# Nanobody substitutions against a protein adenylyltransferase

A tryptophan in a loop, flanked by helices, is the landmark of this site on the target, a protein adenylyltransferase. All structures and outcomes here are computed predictions, and none comes from an experiment.

Target sequence: MSRDIAQVVREKREEILRISASHGAHNGRVFGSVARGEAGPDSDVDFLVDMGPEHSPWFPGGLLMDLQDLLGCQVDILTEDALHWYIRDRVLEEAVPL

Starting nanobody: QVQLVETGGGLVQPGGSLRLSCTASGFTISDYNMHWVRQAPGKGLEWLSSINRNHKYKSYADSVKGRFTISRDNAKNTLYLQMNSLQPDDTAVYFCARDGSYYDGKYYYYWGQGTQVTVSS

Folding the sequences together gives this model.
Amino acid sequence: MSRDIAQVVREKREEILRISASHGAHNGRVFGSVARGEAGPDSDVDFLVDMGPEHSPWFPGGLLMDLQDLLGCQVDILTEDALHWYIRDRVLEEAVPL
Amino acid sequence: QVQLVETGGGLVQPGGSLRLSCTASGFTISDYNMHWVRQAPGKGLEWLSSINRNHKYKSYADSVKGRFTISRDNAKNTLYLQMNSLQPDDTAVYFCARDGSYYDGKYYYYWGQGTQVTVSS
């Protein structure tokens, strides 16, 4: 039985957005293998978010923990400022809004 | 009463190792997301590592990935940070923190007094 991680992300979209907001993040987008339609059963889910002014000192750690618990897989979270210059344009072009 | 107490800091030479402990009272650590952060002299707080409730997932900041390991001992209600290959830039006060719970709709969080780590030759 294969897991369709992209489908899980779509089904849980509203909860992902609520959890993100509770940690001070907004403008959530998916990039990486899920956004490209290349995700396998063991793929991470990569999110790109904008960080608001009110967030914990351990951002993005708290958001990572809650999303991994929700989705049952590893999650990576980046902000635009954290993007490495080499991949920045590709990530921003492939990112798909939640 | 919720309390977090960090121990295990100290002076270590570059390349050395330390294991920090964070002993919790007033709550069960496996029920909460737990975090390590640090504050270097004159700088802001830097997130280092987290472990989720149920402790299935761990995450690390890039600056410590491969060198630091978060873990816990439920019998002792204690969170750990194993720190290897320490460098002078790791000099900081280290804090553990208990996150709030999304499912309760409340974001109370607690942290300890911190423990000093100094990496110097």

Numbering runs sequentially along each chain, without an antibody scheme. Substitutions are always in the binder, and each round is compared with the current lead, the best design so far.

## Round 1: K58T and R98G

Q: Binder K58 in CDR2 grazes target M65 and Q74, while R98 in CDR3 has no stable contact. What do K58T and R98G do?

A: The pair is predicted to improve binding and is carried forward. Both new residues barely reach the target, but binder R53 gains a salt bridge to target D66. Neither substitution can be credited alone.

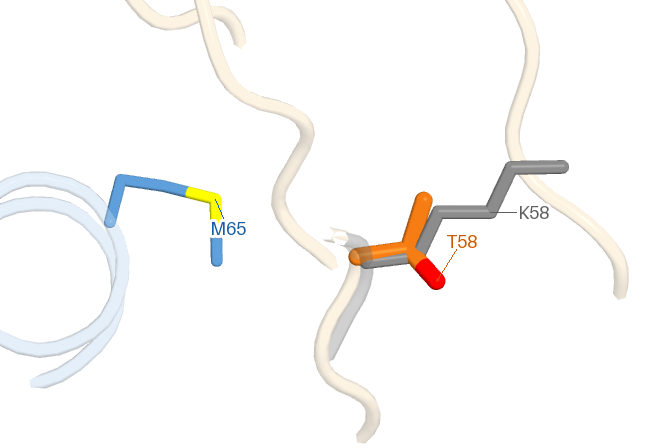
K58T near target M65, with the old side chain gray, the new one orange and the target blue. Throughout, dashed lines are the polar contacts of just the one model drawn; the text counts only contacts that most of the models share.

## Round 2: T58L

Q: Binder T58 brushes target M65, Q68 and Q74. How does T58L fare?

A: It is predicted to impair binding greatly. Leucine makes the same faint contacts, and a hydrogen bond to target D69 passes from binder N52 to N54. These changes do not explain so large an effect.

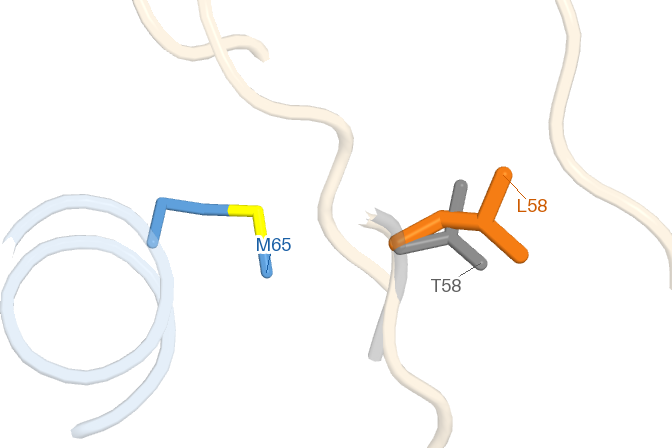
T58L beside target M65.

## Round 3: Y57F and A97M

Q: Binder Y57 in CDR2 lies against target Q68, D69, G72 and C73, hydrogen-bonding to the G72 backbone. A97 in CDR3 rests on target W58. What follows from Y57F with A97M?

A: Predicted binding is severely impaired. Phenylalanine keeps the packing without the hydrogen bond, and methionine adds contact with target P57. The missing hydroxyl or crowding by methionine could be responsible.

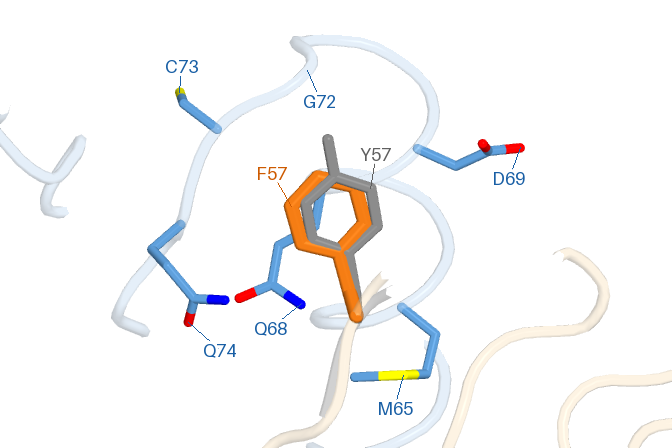
Y57F among target Q68, D69, G72 and C73.

## Round 4: D99F

Q: Binder D99 in CDR3 hydrogen-bonds to target W58 and sits near the like charge of target D66. What does D99F do?

A: It is predicted to impair binding sharply, and no reliable pose emerges. The hydrogen bond may be worth more than relief from repulsion, or the ring may fit poorly.

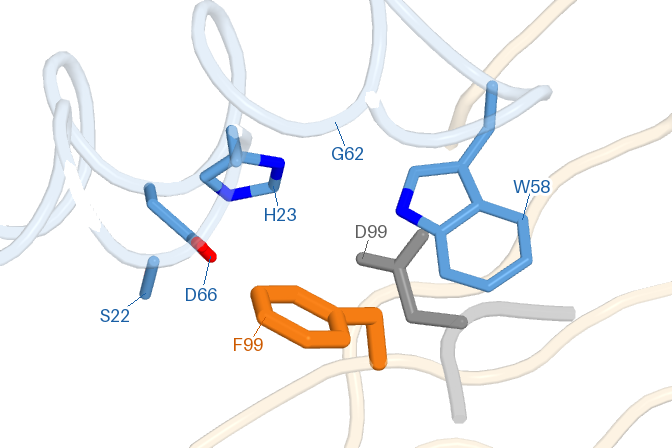
D99F with target W58, G62 and D66.

## Round 5: Y57R and G98E

Q: Binder Y57 covers target Q68, D69, G72 and C73, while binder G98 skims target W58. How do Y57R and G98E compare?

A: Together they are predicted to impair binding greatly. Arginine keeps the bond to target G72 but leaves D69, and binder W111 loses its packing on target W58. Either the lost ring or the new charges might be the cause.

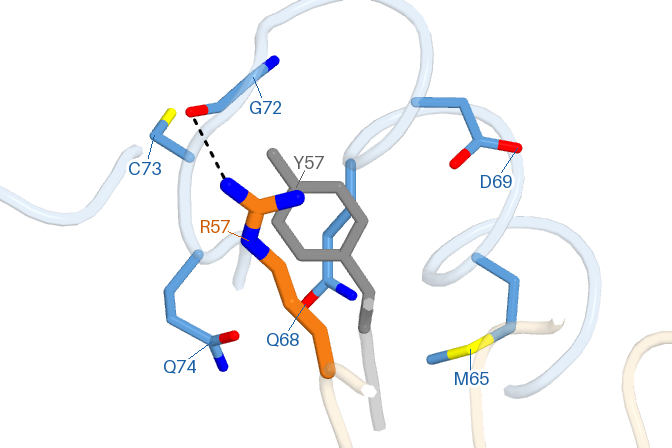
Y57R among target Q68, D69, G72 and C73.

## Round 6: T58I and G98R

Q: Binder T58 lightly touches target M65, Q68 and Q74, as binder G98 does target W58. What about T58I with G98R?

A: This pair is predicted to impair binding. Both positions stay marginal, and binder N52 loses its hydrogen bond to target D69, suggesting an indirect effect.

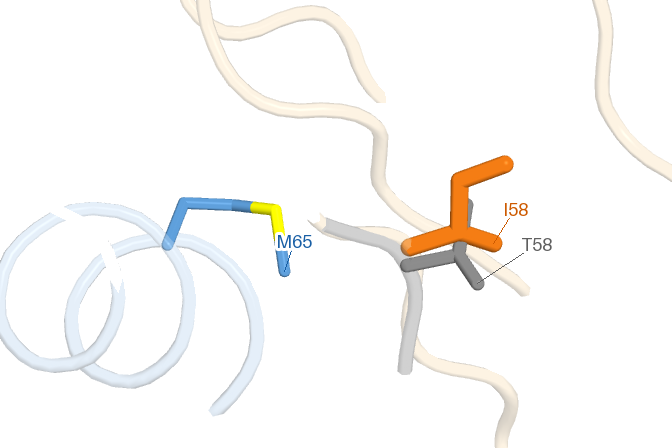
T58I beside target M65.

## Round 7: S50G

Q: Binder S50 in CDR2 nestles against target G61 and M65. What happens with S50G?

A: Removing the side chain is predicted to impair binding. Glycine only grazes target M65, and binder H35 loses its hydrogen bond to target W58. Serine probably fills a small space against the helix.

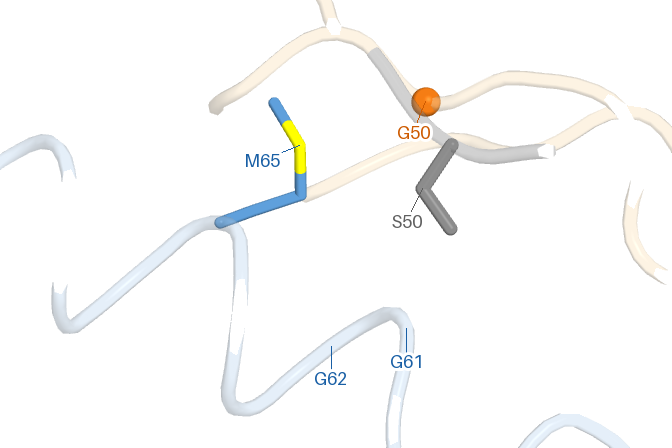
S50G facing target G61, G62 and M65.

## Round 8: N52G and T58K

Q: Binder N52 in CDR2 contacts target M65 and hydrogen-bonds to D69, while binder T58 barely meets the target. How do N52G and T58K fare?

A: Binding is predicted to be impaired. Glycine gives up the packing and the bond, although binder N54 now bonds to target D69. That exchange may be unfavorable, but the returning lysine could also contribute.

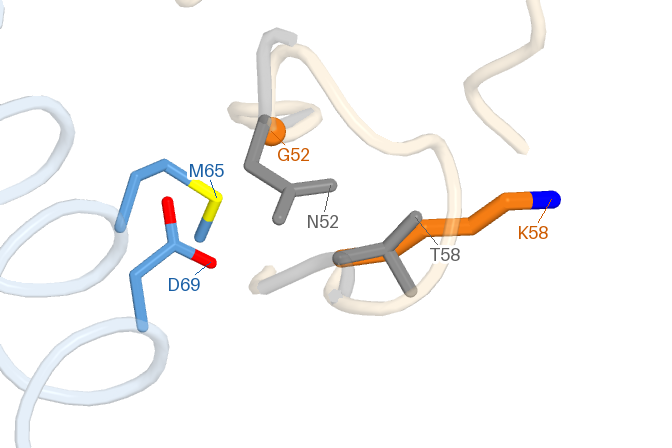
N52G and T58K with target M65 and D69.

## Round 9: S50D and R53G

Q: Binder S50 sits against target G61 and M65, and R53 in CDR2 forms salt bridges with target D66 and D69. What do S50D and R53G bring?

A: They are predicted to impair binding severely, leaving no dependable pose. Burying an acid and removing a positive charge beside an acidic patch are both plausible costs.

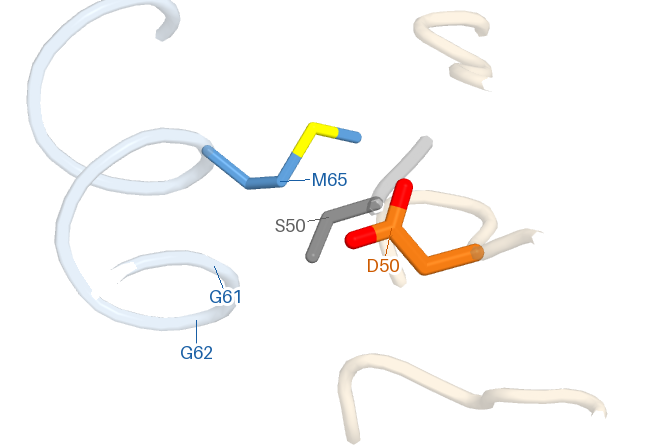
S50D facing target G61, G62 and M65.

## Round 10: I51T

Q: Binder I51 in CDR2 hardly touches target M65. What is the effect of I51T?

A: Predicted binding is essentially unchanged, and the current lead stays. Threonine makes equally little contact, which probably explains the tolerance.

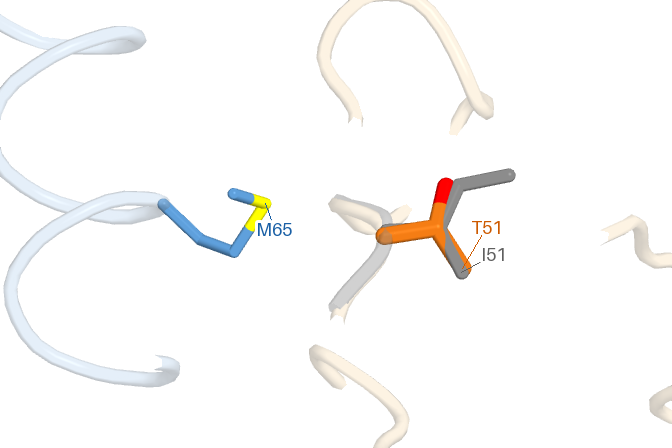
I51T near target M65.

## Round 11: Y57L

Q: Binder Y57 spans target Q68, D69, G72 and C73 and bonds to the G72 backbone. How does Y57L fare alone?

A: Leucine is predicted to impair binding greatly. It packs only against target Q68, suggesting that this patch needs tyrosine's reach, flat ring or hydroxyl.

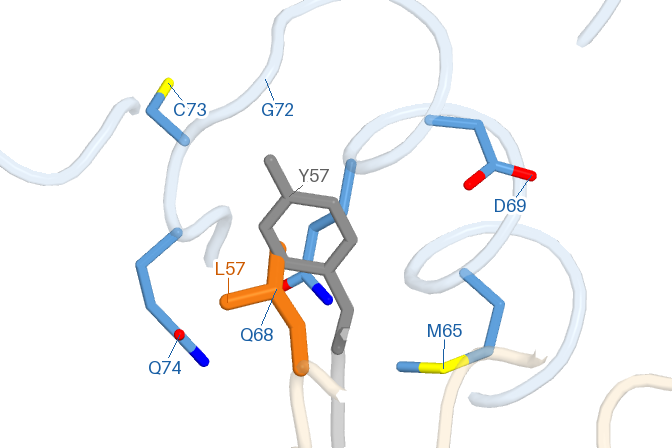
Y57L among target Q68, D69, G72 and C73.

## Round 12: N33Y

Q: Binder N33 in CDR1 leans on target M65 and hydrogen-bonds to D66. What does N33Y do?

A: It is predicted to improve binding and joins the current lead. Tyrosine packs against target M65 and D66 and hydrogen-bonds to both D66 and D69. Its longer reach seems to outweigh losses elsewhere, including binder R53's salt bridge to target D66.

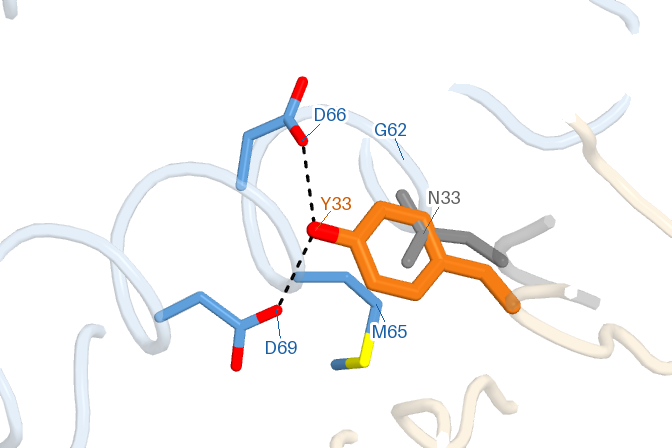
N33Y with target M65, D66 and D69.

## Round 13: K106E and Y108D

Q: Binder K106 and Y108 in CDR3 have no lasting target contact. What comes of K106E with Y108D?

A: The two are predicted to improve binding, and both are kept. Neither acid engages the target, but binder Y102 gains packing on target I19 and S22 and bonds through its backbone to target D66. One or both substitutions may reposition CDR3.

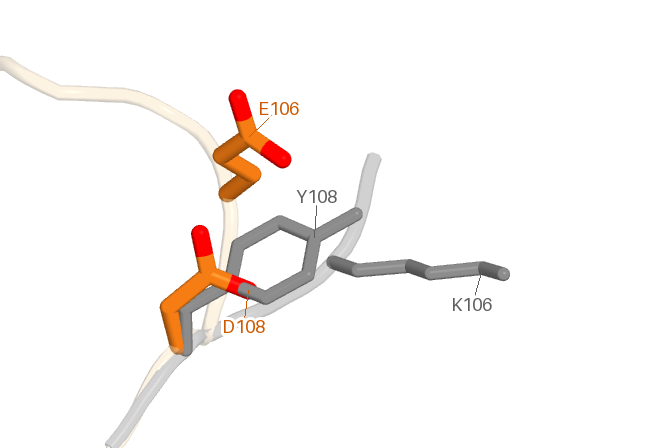
K106E and Y108D, with the old binder laid onto the new pose and no target residue close enough to draw.

## Round 14: Y33N and Y57L

Q: Binder Y33 bonds to target D66 and D69, and binder Y57 to the backbone of target G72 and C73. How do Y33N and Y57L compare?

A: Predicted binding is heavily impaired. Asparagine still contacts target M65, and leucine target Q68 and C73, but the tyrosines' hydrogen bonds vanish. Both losses probably contribute.

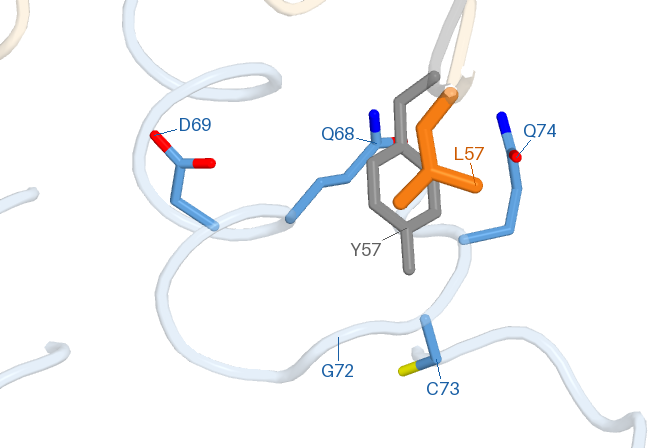
Y57L beside target Q68, G72 and C73.

## Round 15: Y57L and Y103G

Q: Binder Y57 rests on target Q68, G72 and C73. Y103 in CDR3 lies against target E15 and I19, hydrogen-bonding to E15. What follows from Y57L with Y103G?

A: The combination is predicted to impair binding greatly. Leucine retains only target Q68, and glycine has no stable contact. Y57L was very costly alone, so the share of Y103G is unclear.

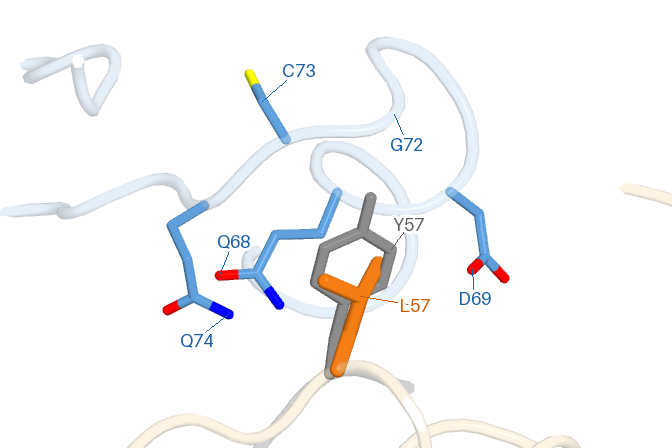
Y57L near target Q68, G72 and C73.

## Round 16: Y33W

Q: Binder Y33 covers target M65 and D66 and bonds to D66 and D69. What happens with Y33W?

A: Tryptophan is predicted to impair binding severely, and the binder cannot be placed with confidence. The larger ring lacks a hydroxyl and may not fit against the helix.

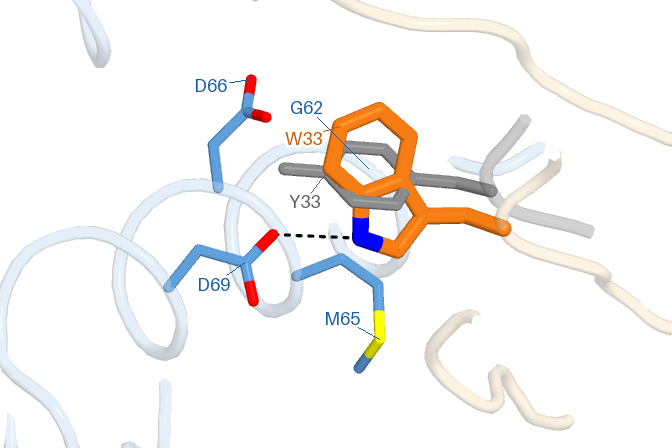
Y33W with target M65, D66 and D69.

## Round 17: Y33N and D99F

Q: Binder Y33 bonds to target D66 and D69, while binder D99 packs against and bonds to target W58. What do Y33N and D99F do?

A: A large impairment of binding is predicted. Asparagine contacts target M65 and phenylalanine target W58, both without hydrogen bonds. Packing alone appears a poor replacement.

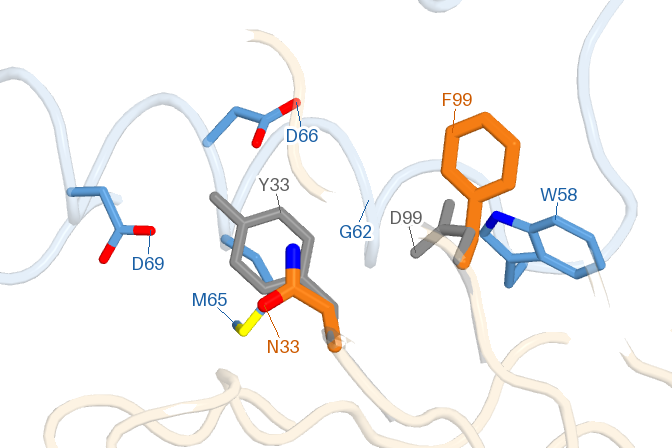
Y33N and D99F with target W58, M65, D66 and D69.

## Round 18: H35M and Y103R

Q: Binder H35 in CDR1 touches target W58 and G61, and binder Y103 engages target E15 and I19. How do H35M and Y103R fare?

A: They are predicted to impair binding sharply, with no trustworthy pose. Flexible chains may replace these rings poorly, though the two effects cannot be separated.

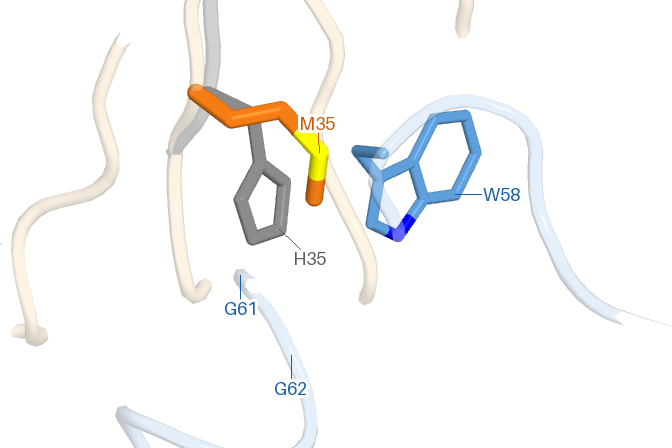
H35M laid onto the earlier design's pose, with target W58, G61 and G62.

## Round 19: N52G and D99F

Q: Binder N52 hydrogen-bonds to target D69, and binder D99 to target W58. What results from N52G with D99F?

A: Binding is predicted to be greatly impaired. Glycine brushes target M65 and phenylalanine rests on target W58. Losing both hydrogen bonds is a likely reason, although D99F was very damaging by itself.

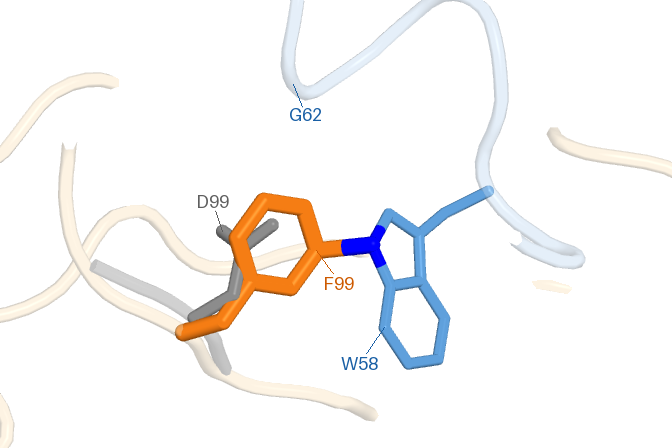
D99F beside target W58 and G62.

## What this target wants

The best design comes from round 13 and carries N33Y, K58T, R98G, K106E and Y108D. Together these are predicted to improve binding greatly over the start, with a confidently modelled interface.

Final sequence: QVQLVETGGGLVQPGGSLRLSCTASGFTISDYYMHWVRQAPGKGLEWLSSINRNHKYTSYADSVKGRFTISRDNAKNTLYLQMNSLQPDDTAVYFCAGDGSYYDGEYDYYWGQGTQVTVSS

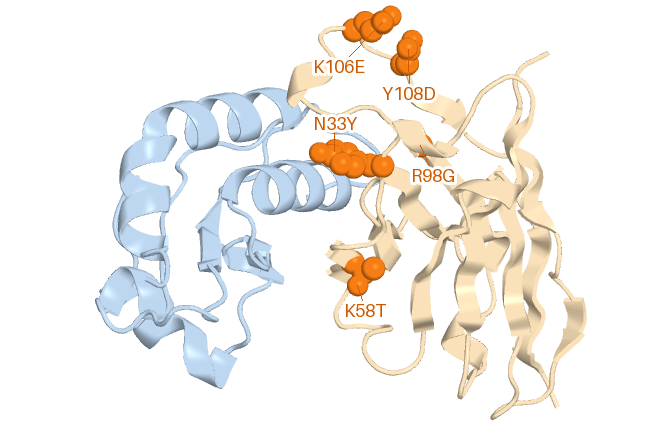
The final complex, with the target pale blue, the binder pale orange and side chains that differ from the start as orange spheres.

The predictions favor enclosing target W58 with binder H35, V37, W47, A97, Y109 and W111, while binder D99 supplies a hydrogen bond. Along the neighboring helix, they favor a small serine at binder position 50 and a tyrosine at 33 that reaches target D66 and D69. Another tyrosine, at binder position 57, suits the backbone of target G72 and C73.

Binder N52 bonds to target D69, and binder Y102 and Y103 cover the helix around target I19, though none is tested alone. Threonine is preferred at binder position 58 despite little contact, while support for binder G98, E106 and D108 comes only from paired substitutions.

The predictions most clearly disfavor tryptophan at binder position 33, glycine at 50, leucine at 57 or 58, and phenylalanine at 99. At the main contacts, they favor side chains that both fit and hydrogen-bond over those offering only hydrophobic bulk.